An isoleucine in a loop is the most distinctive residue of this site, a hydrophobic side chain set beside the face formed by two helices. It belongs to the target, the FDX-ACB domain of the phenylalanine--tRNA ligase beta subunit from Blochmanniella floridana.

Target sequence: SKFPKNYRDISLIIPTHISASSVIETCKKIGIINLTEVKLIDVYTGRNIPTNFKSLTIKLTLQSKTHTLKEQEIKEIIIICTTTLKKHFNAIFR

The starting design is a helical minibinder of 88 residues: QKRKSLKDRAIERMEALGIDSEDIAVSINALIIAAVLGGKKGEKGLRKVIKAVVKKYPKQAKEIRDLFKELYEALKKEIEKADKEKNQ

The two are predicted to dock like this:
Amino acid sequence: SKFPKNYRDISLIIPTHISASSVIETCKKIGIINLTEVKLIDVYTGRNIPTNFKSLTIKLTLQSKTHTLKEQEIKEIIIICTTTLKKHFNAIFR
Amino acid sequence: QKRKSLKDRAIERMEALGIDSEDIAVSINALIIAAVLGGKKGEKGLRKVIKAVVKKYPKQAKEIRDLFKELYEALKKEIEKADKEKNQ
């Protein structure tokens, strides 16, 4: 694609027993249009994270084959991801 | 012909109706949001995206309604299946 990529990071808090790979797979399985890559970039279990929870940071790569993505399109993709993860894993978003 | 997902088939059908590619992407993602929400909120979302697209493409209204309802229901089933697997 000749149109630019956009990158967005999202951070979420989930129970430690839920794997980062299941979170990534869930985002990929939704089949969101123009979401081209989802990958884990950080896992954190330090200060300000409750016991038995962890913080994940995932990077979303967004790109259209037909146009430059507008901010509203990017926001909608992020909303799909966060809404799905909140429902599926009870994730809390930072 | 290669095996294609429901979304790929929906894209092809919307292209055949002359719906612009940006409108196709926005519509499918709006249907995904509606299916994720489900229930009353999902049904409201479905009606809203159908209304918006039919207004822009009135000649294709019947095909749009039928296709969007079909895709919405299929997406709901996939999401419900995934929820059951994780909760079991």
């Amino acid at each position: 694609s000749k149109f630019p990529k956009n990158y967005r990071d999202i951070s979420l808090i989930i129970p430690t027993h839920i794997s980062a790979s299941s979170v990534i797979e869930t985002c990929k399985k939704i089949g969101i249009i123009n979401l081209t890559e989802v990958k884990l970039i950080d896992v954190y279990t330090g200060r300000n994270i409750p016991t038995n929870f962890k913080s994940l940071t995932i990077k979303l790569t967004l790109q259209s084959k037909t146009h430059t993505l507008k901010e509203q399109e990017i926001k909608e993709i992020i909303i799909i991801c966060t809404t799905t993860l909140k429902k599926h894993f009870n994730a809390i978003f930072r | 012909q290669k095996r294609k997902s429901l979304k790929d088939r929906a894209i092809e059908r919307m292209e055949a109706l002359g719906i612009d590619s940006e409108d196709i992407a926005v519509s499918i993602n709006a249907l995904i949001i509606a299916a994720v929400l489900g229930g009353k909120k999902g049904e409201k979302g479905l009606r809203k995206v159908i209304k918006a697209v039919v207004k822009k493409y009135p000649k294709q209204a019947k095909e749009i309604r039928d296709l969007f309802k079909e895709l919405y229901e299929a997406l709901k089933k996939e999401i419900e299946k995934a929820d059951k697997e994780k909760n079991q």

All structures and binding effects here are model predictions, and experiments might show otherwise.

The loop isoleucine is target I33. Binder helix 2 runs across it and across target I80, with helices 1 and 4 touching the edges of the site. Substitutions are always in the binder, and each variant is built on and compared with the incumbent, the best design so far.

D83->E lengthens a helix 4 aspartate that rests against target H88 and hydrogen-bonds to it. Predicted binding is about the same. Glutamate still touches the histidine but loses the hydrogen bond, which suggests that this bond contributes little. The starting design remains the incumbent.

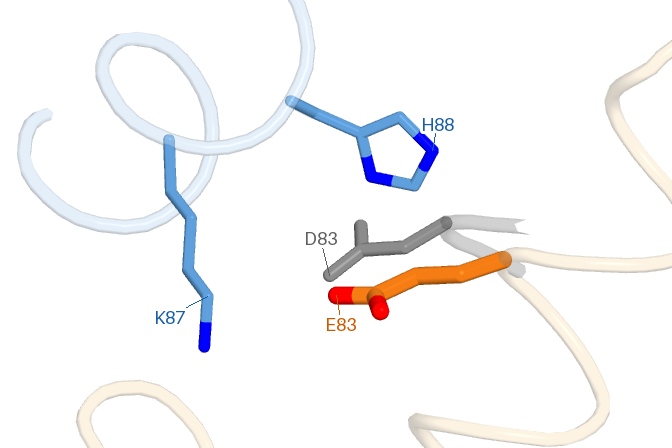
D83->E beside target K87 and H88, with the old side chain in gray, the new one in orange and target residues in blue. Here and below, any dashes link polar atoms that lie close in one sampled model; the text counts only contacts that most of the models share.

N29->K replaces a helix 2 asparagine that hydrogen-bonds to the backbone of target I33 and lies against target I33 and I80. The variant is a far poorer predicted binder, with no reliable placement on the target. Lysine probably cannot reproduce the short amide's hydrogen bond, and it brings a charge between hydrophobic side chains.

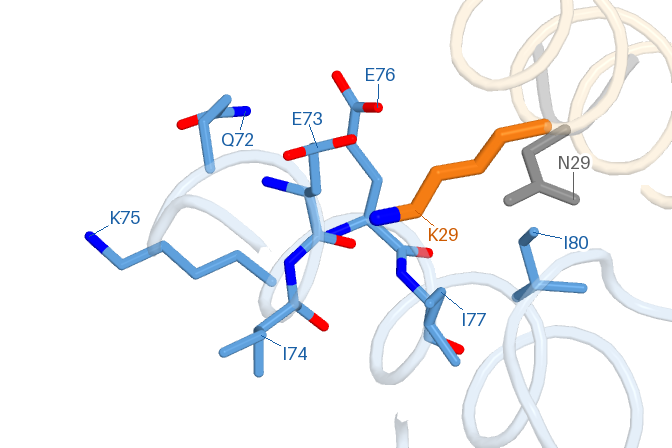
N29->K laid onto the earlier design's pose, near target E73, E76, I77 and I80.

A25->T enlarges an alanine one turn earlier, which touches target I33. This variant ranks far lower, and its docking is uncertain. A likely explanation is that the helix sits too close to the target loop to admit a branched side chain.

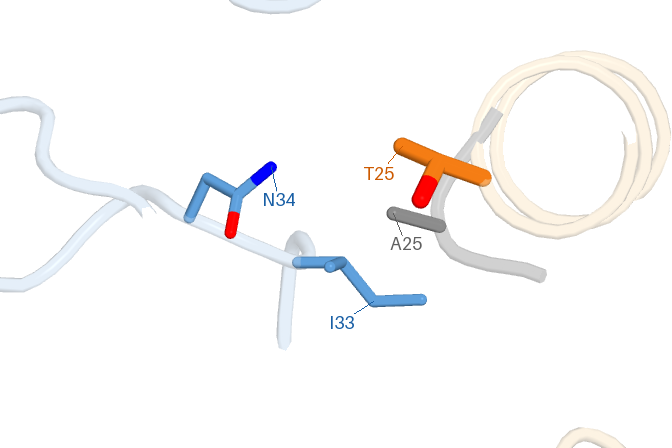
A25->T next to target I33 and N34.

E22->S removes a helix 2 glutamate that contacts target H67 and forms a salt bridge with target K70, while lying near the like charge of target E73. The ranking hardly moves, and glutamate stays. Serine keeps the H67 contact, so losing an attraction and a repulsion together may roughly cancel out.

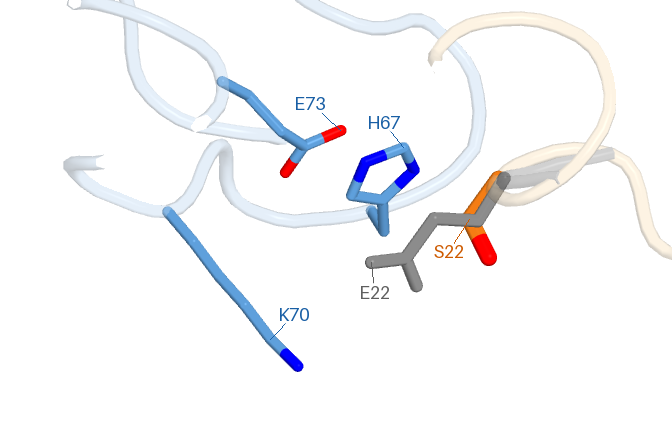
E22->S with target H67, K70 and E73.

I32->R changes a binder isoleucine in helix 2 that leans on target I80. Predicted binding is far weaker, and no dependable complex emerges. Arginine presumably trades a good hydrophobic contact for a charge that is costly to bury.

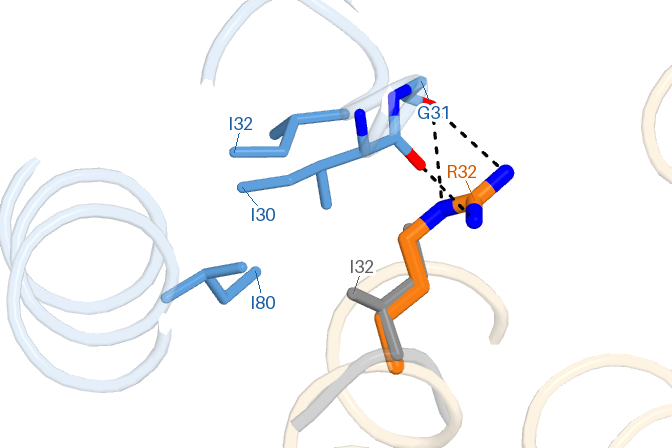
Binder I32->R facing target I30, G31, I32 and I80.

D83->E/K86->A alters two helix 4 residues that both touch target H88, the aspartate also through a hydrogen bond. The pair ranks higher and is carried forward. Binder E83 lies against target K87 and H88, while A86 meets target F89. Since D83->E alone made no clear difference, the gain probably comes from K86->A or from the combination. Removing a long, positive side chain may let the helix settle more comfortably near target K87.

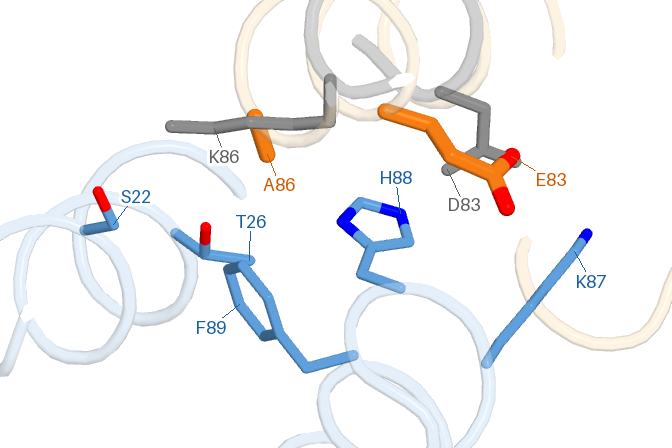
D83->E/K86->A near target K87, H88 and F89.

V36->R replaces a helix 2 valine that sits against target T83 and T84 and makes a backbone hydrogen bond to target K87. The result is a much poorer predicted binder, lacking a well-defined pose. Arginine is probably too long for this spot, and its charge may be unwelcome beside K87.

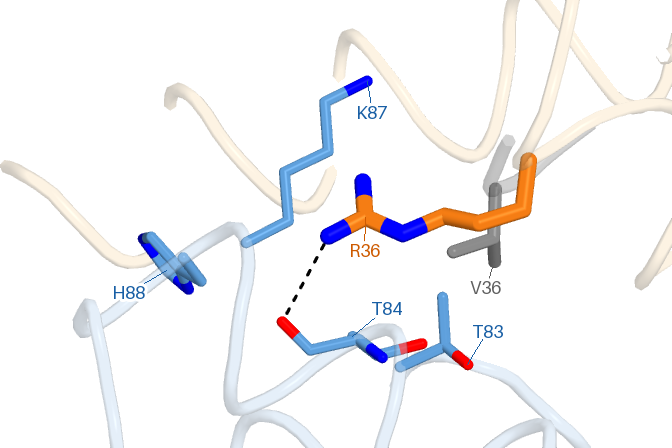
V36->R among target T83, T84, K87 and H88.

V36->A trims the same valine, taking away the methyl groups that face the two target threonines. It too ranks far lower, with no trustworthy pose. Alanine can still make backbone hydrogen bonds, so the loss suggests that valine's side chain is needed to fill the space.

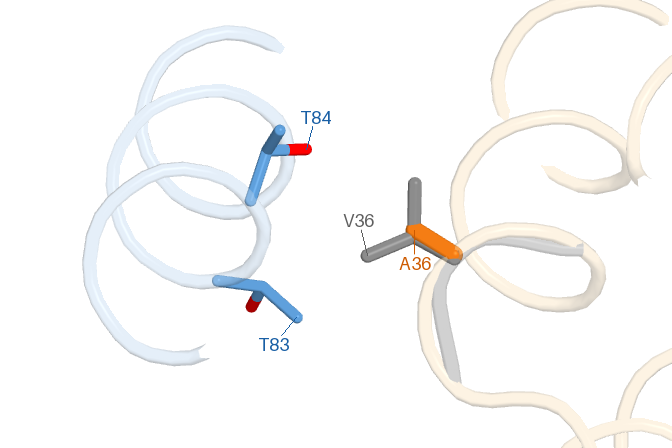
V36->A opposite target T83 and T84.

A25->V puts a larger, wholly nonpolar residue where alanine meets target I33. Predicted binding is much weaker, and the binder's position is unresolved. Valine and threonine share a branched shape but differ in polarity, so their similar results point to crowding, or to the poorer fit of such residues in a helix.

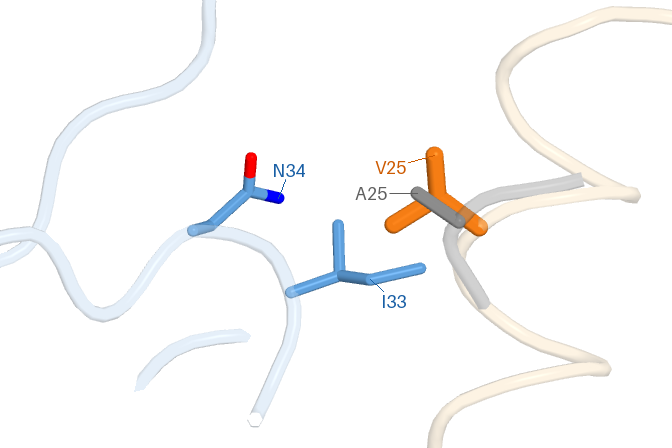
A25->V alongside target I33 and N34.

A82->M extends a helix 4 alanine that only grazes target H88. This is a far better predicted binder, and it becomes the incumbent. Methionine reaches target T26, K29 and I30, on a helix that alanine did not contact. Its flexible, nonpolar chain appears to fill vacant space and widen the interface.

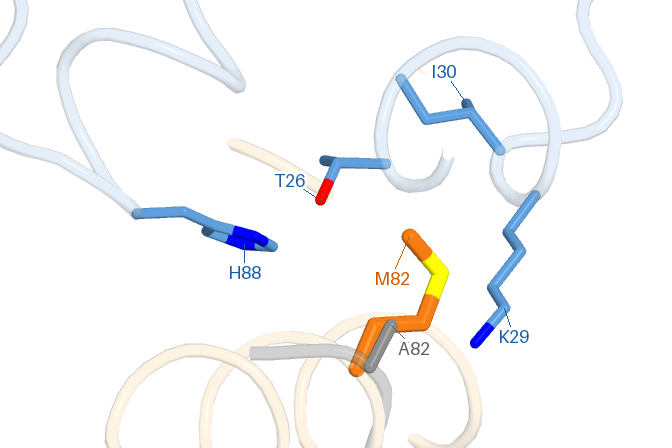
A82->M with target T26, K29, I30 and H88.

K7->G/N29->R changes a helix 1 lysine, now resting on target I33, along with the asparagine bonded to that residue's backbone. The variant ranks far lower and cannot be placed with confidence. Arginine may share lysine's difficulty at position 29, and glycine may loosen helix 1, but their effects cannot be separated here.

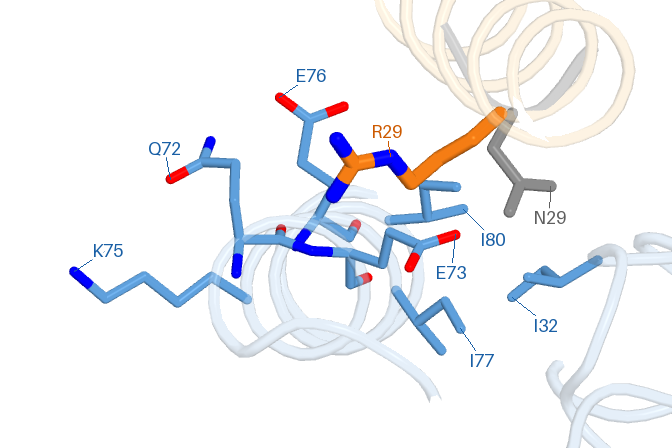
N29->R laid onto the earlier design's pose, near target I32, E73, E76, I77 and I80.

I28->Y exchanges a helix 2 isoleucine touching target I33 for an aromatic residue. Predicted binding is stronger, and tyrosine joins the incumbent. Y28 keeps the same partner, while contacts appear elsewhere: binder I11 meets target I33, and binder I32 reaches target I30 and I32. The ring may help by adjusting how the binder seats around the loop.

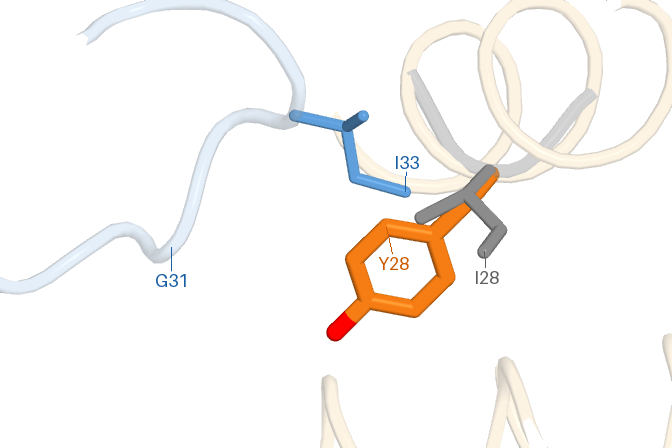
I28->Y beside target G31 and I33.

N29->W/M82->W replaces both the asparagine between target I33 and I80 and the methionine now touching target T26, K29, I30 and H88. A far poorer predicted binder results, without a credible docked structure. Either rigid ring could be too bulky, although the earlier substitutions make position 29 the readier suspect. Whether position 82 alone accepts tryptophan remains open.

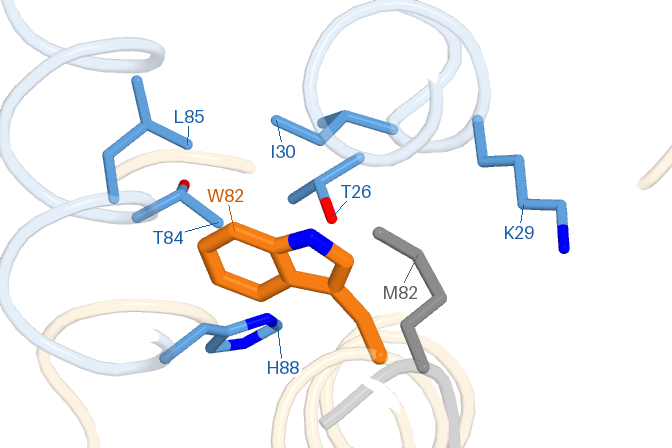
M82->W laid onto the earlier design's pose, among target T26, K29, I30 and H88.

N29->F/V36->T swaps that loop-binding asparagine for a nonpolar ring and gives a hydroxyl to the position facing target T83 and T84. Predicted binding is far weaker, and the pose is again uncertain. Phenylalanine cannot make asparagine's side-chain hydrogen bond, while threonine keeps valine's shape but is more polar. Either or both could be responsible.

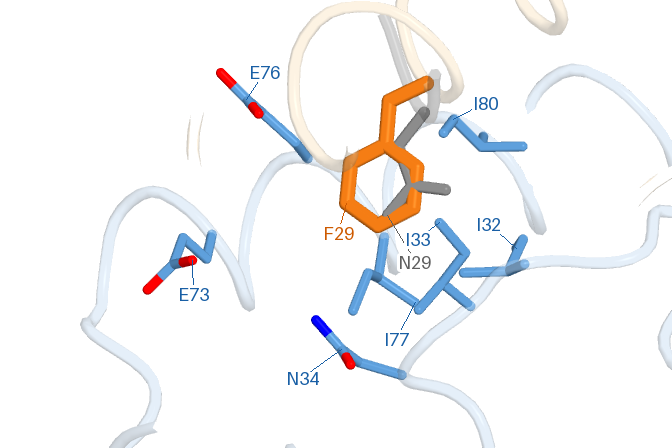
N29->F near target I32, I33, I77 and I80.

I79->M alters a helix 4 isoleucine that makes only glancing contact with target H88. The variant ranks about level with the incumbent and is not kept. Methionine does reach target I30, so contacts alone do not explain the lack of gain. Perhaps binder I32 and M82 already cover that residue well enough.

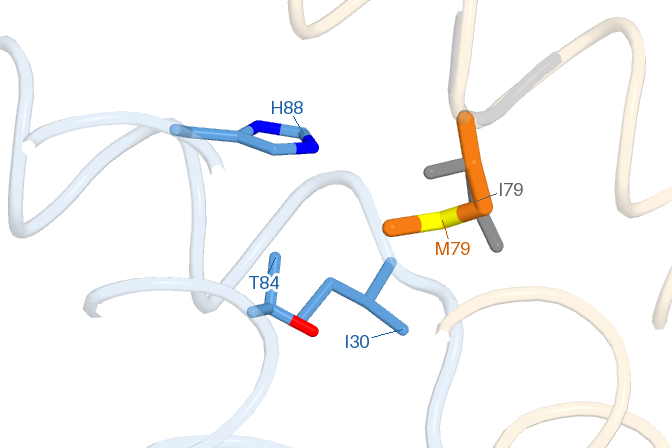
I79->M with target I30, T84 and H88.

K7->Q/E83->T neutralizes the lysine lying on target G31 and I33 and the glutamate lying on target K87 and H88. This pair ranks lower. Binder Q7 hydrogen-bonds to the backbone of target G31 and still touches I33, while binder T83 touches and hydrogen-bonds to target H88 but loses K87. The new bonds may fail to repay lost packing or charge attraction, though neither substitution can be singled out.

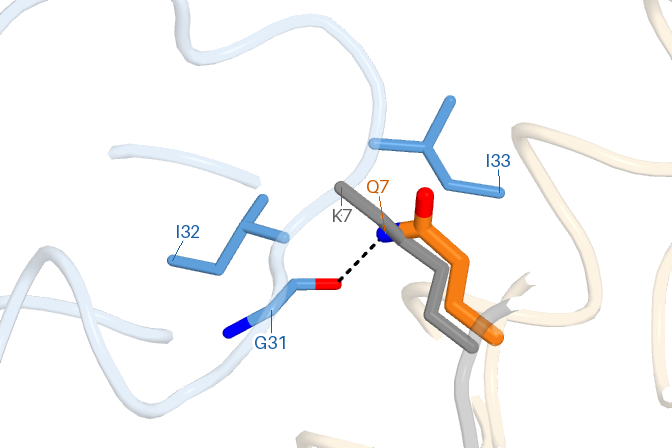
K7->Q next to target G31, I32 and I33.

K7->R retains the positive charge of the lysine that contacts target G31 and I33. Predicted binding is essentially unchanged, so lysine stays. Arginine touches the same residues, suggesting that either long, basic side chain serves here.

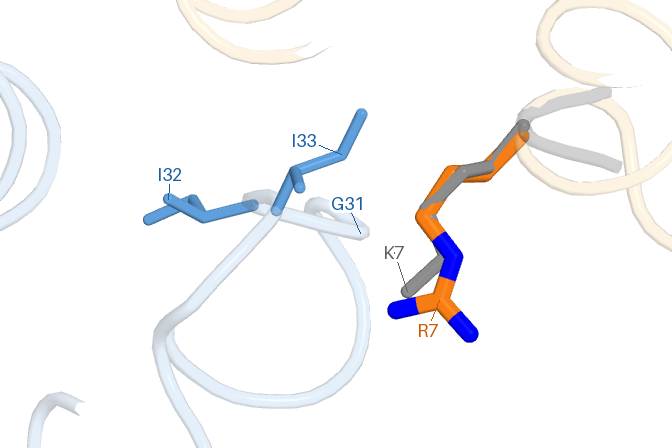
K7->R alongside target G31, I32 and I33.

The best design overall carries I28->Y/A82->M/D83->E/K86->A. It is a far better predicted binder than the start, and its interface is modelled with confidence.

Final sequence: QKRKSLKDRAIERMEALGIDSEDIAVSYNALIIAAVLGGKKGEKGLRKVIKAVVKKYPKQAKEIRDLFKELYEALKKEIEKMEKEANQ

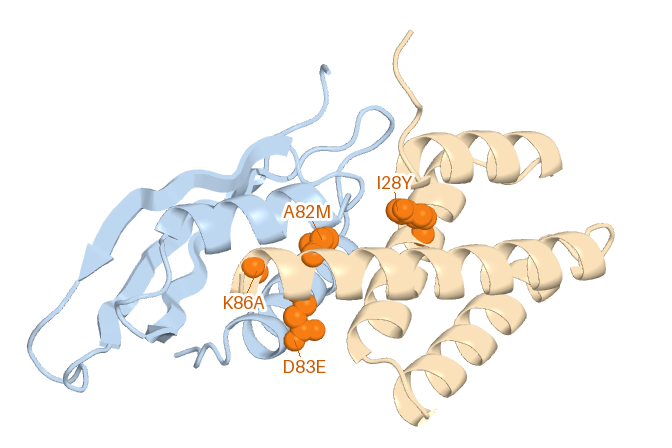
The whole final complex, with the target in pale blue, the binder in pale orange and the side chains that differ from the start as orange spheres.

Against this target, the predictions favor a closely fitted helix 2 across target I33 and I80. On the binder, that means a small alanine at 25, an asparagine at 29 to bond to the loop backbone, a hydrophobic isoleucine at 32, and a valine at 36 against the target threonines. Larger side chains are favored beside this core: tyrosine at 28 against the loop, and methionine at 82 reaching target T26, K29 and I30. Alanine at 86, paired with glutamate at 83, suits the edge near target H88 and F89.

Binder positions 7, 22 and 79 allow some latitude, accepting arginine, serine and methionine respectively. The predictions argue against branching at 25, arginine at 32, and either arginine or alanine at 36. Every variant with a long or aromatic replacement for N29 also ranks far lower, and extra hydrogen bonds at the rim are no guarantee of stronger predicted binding.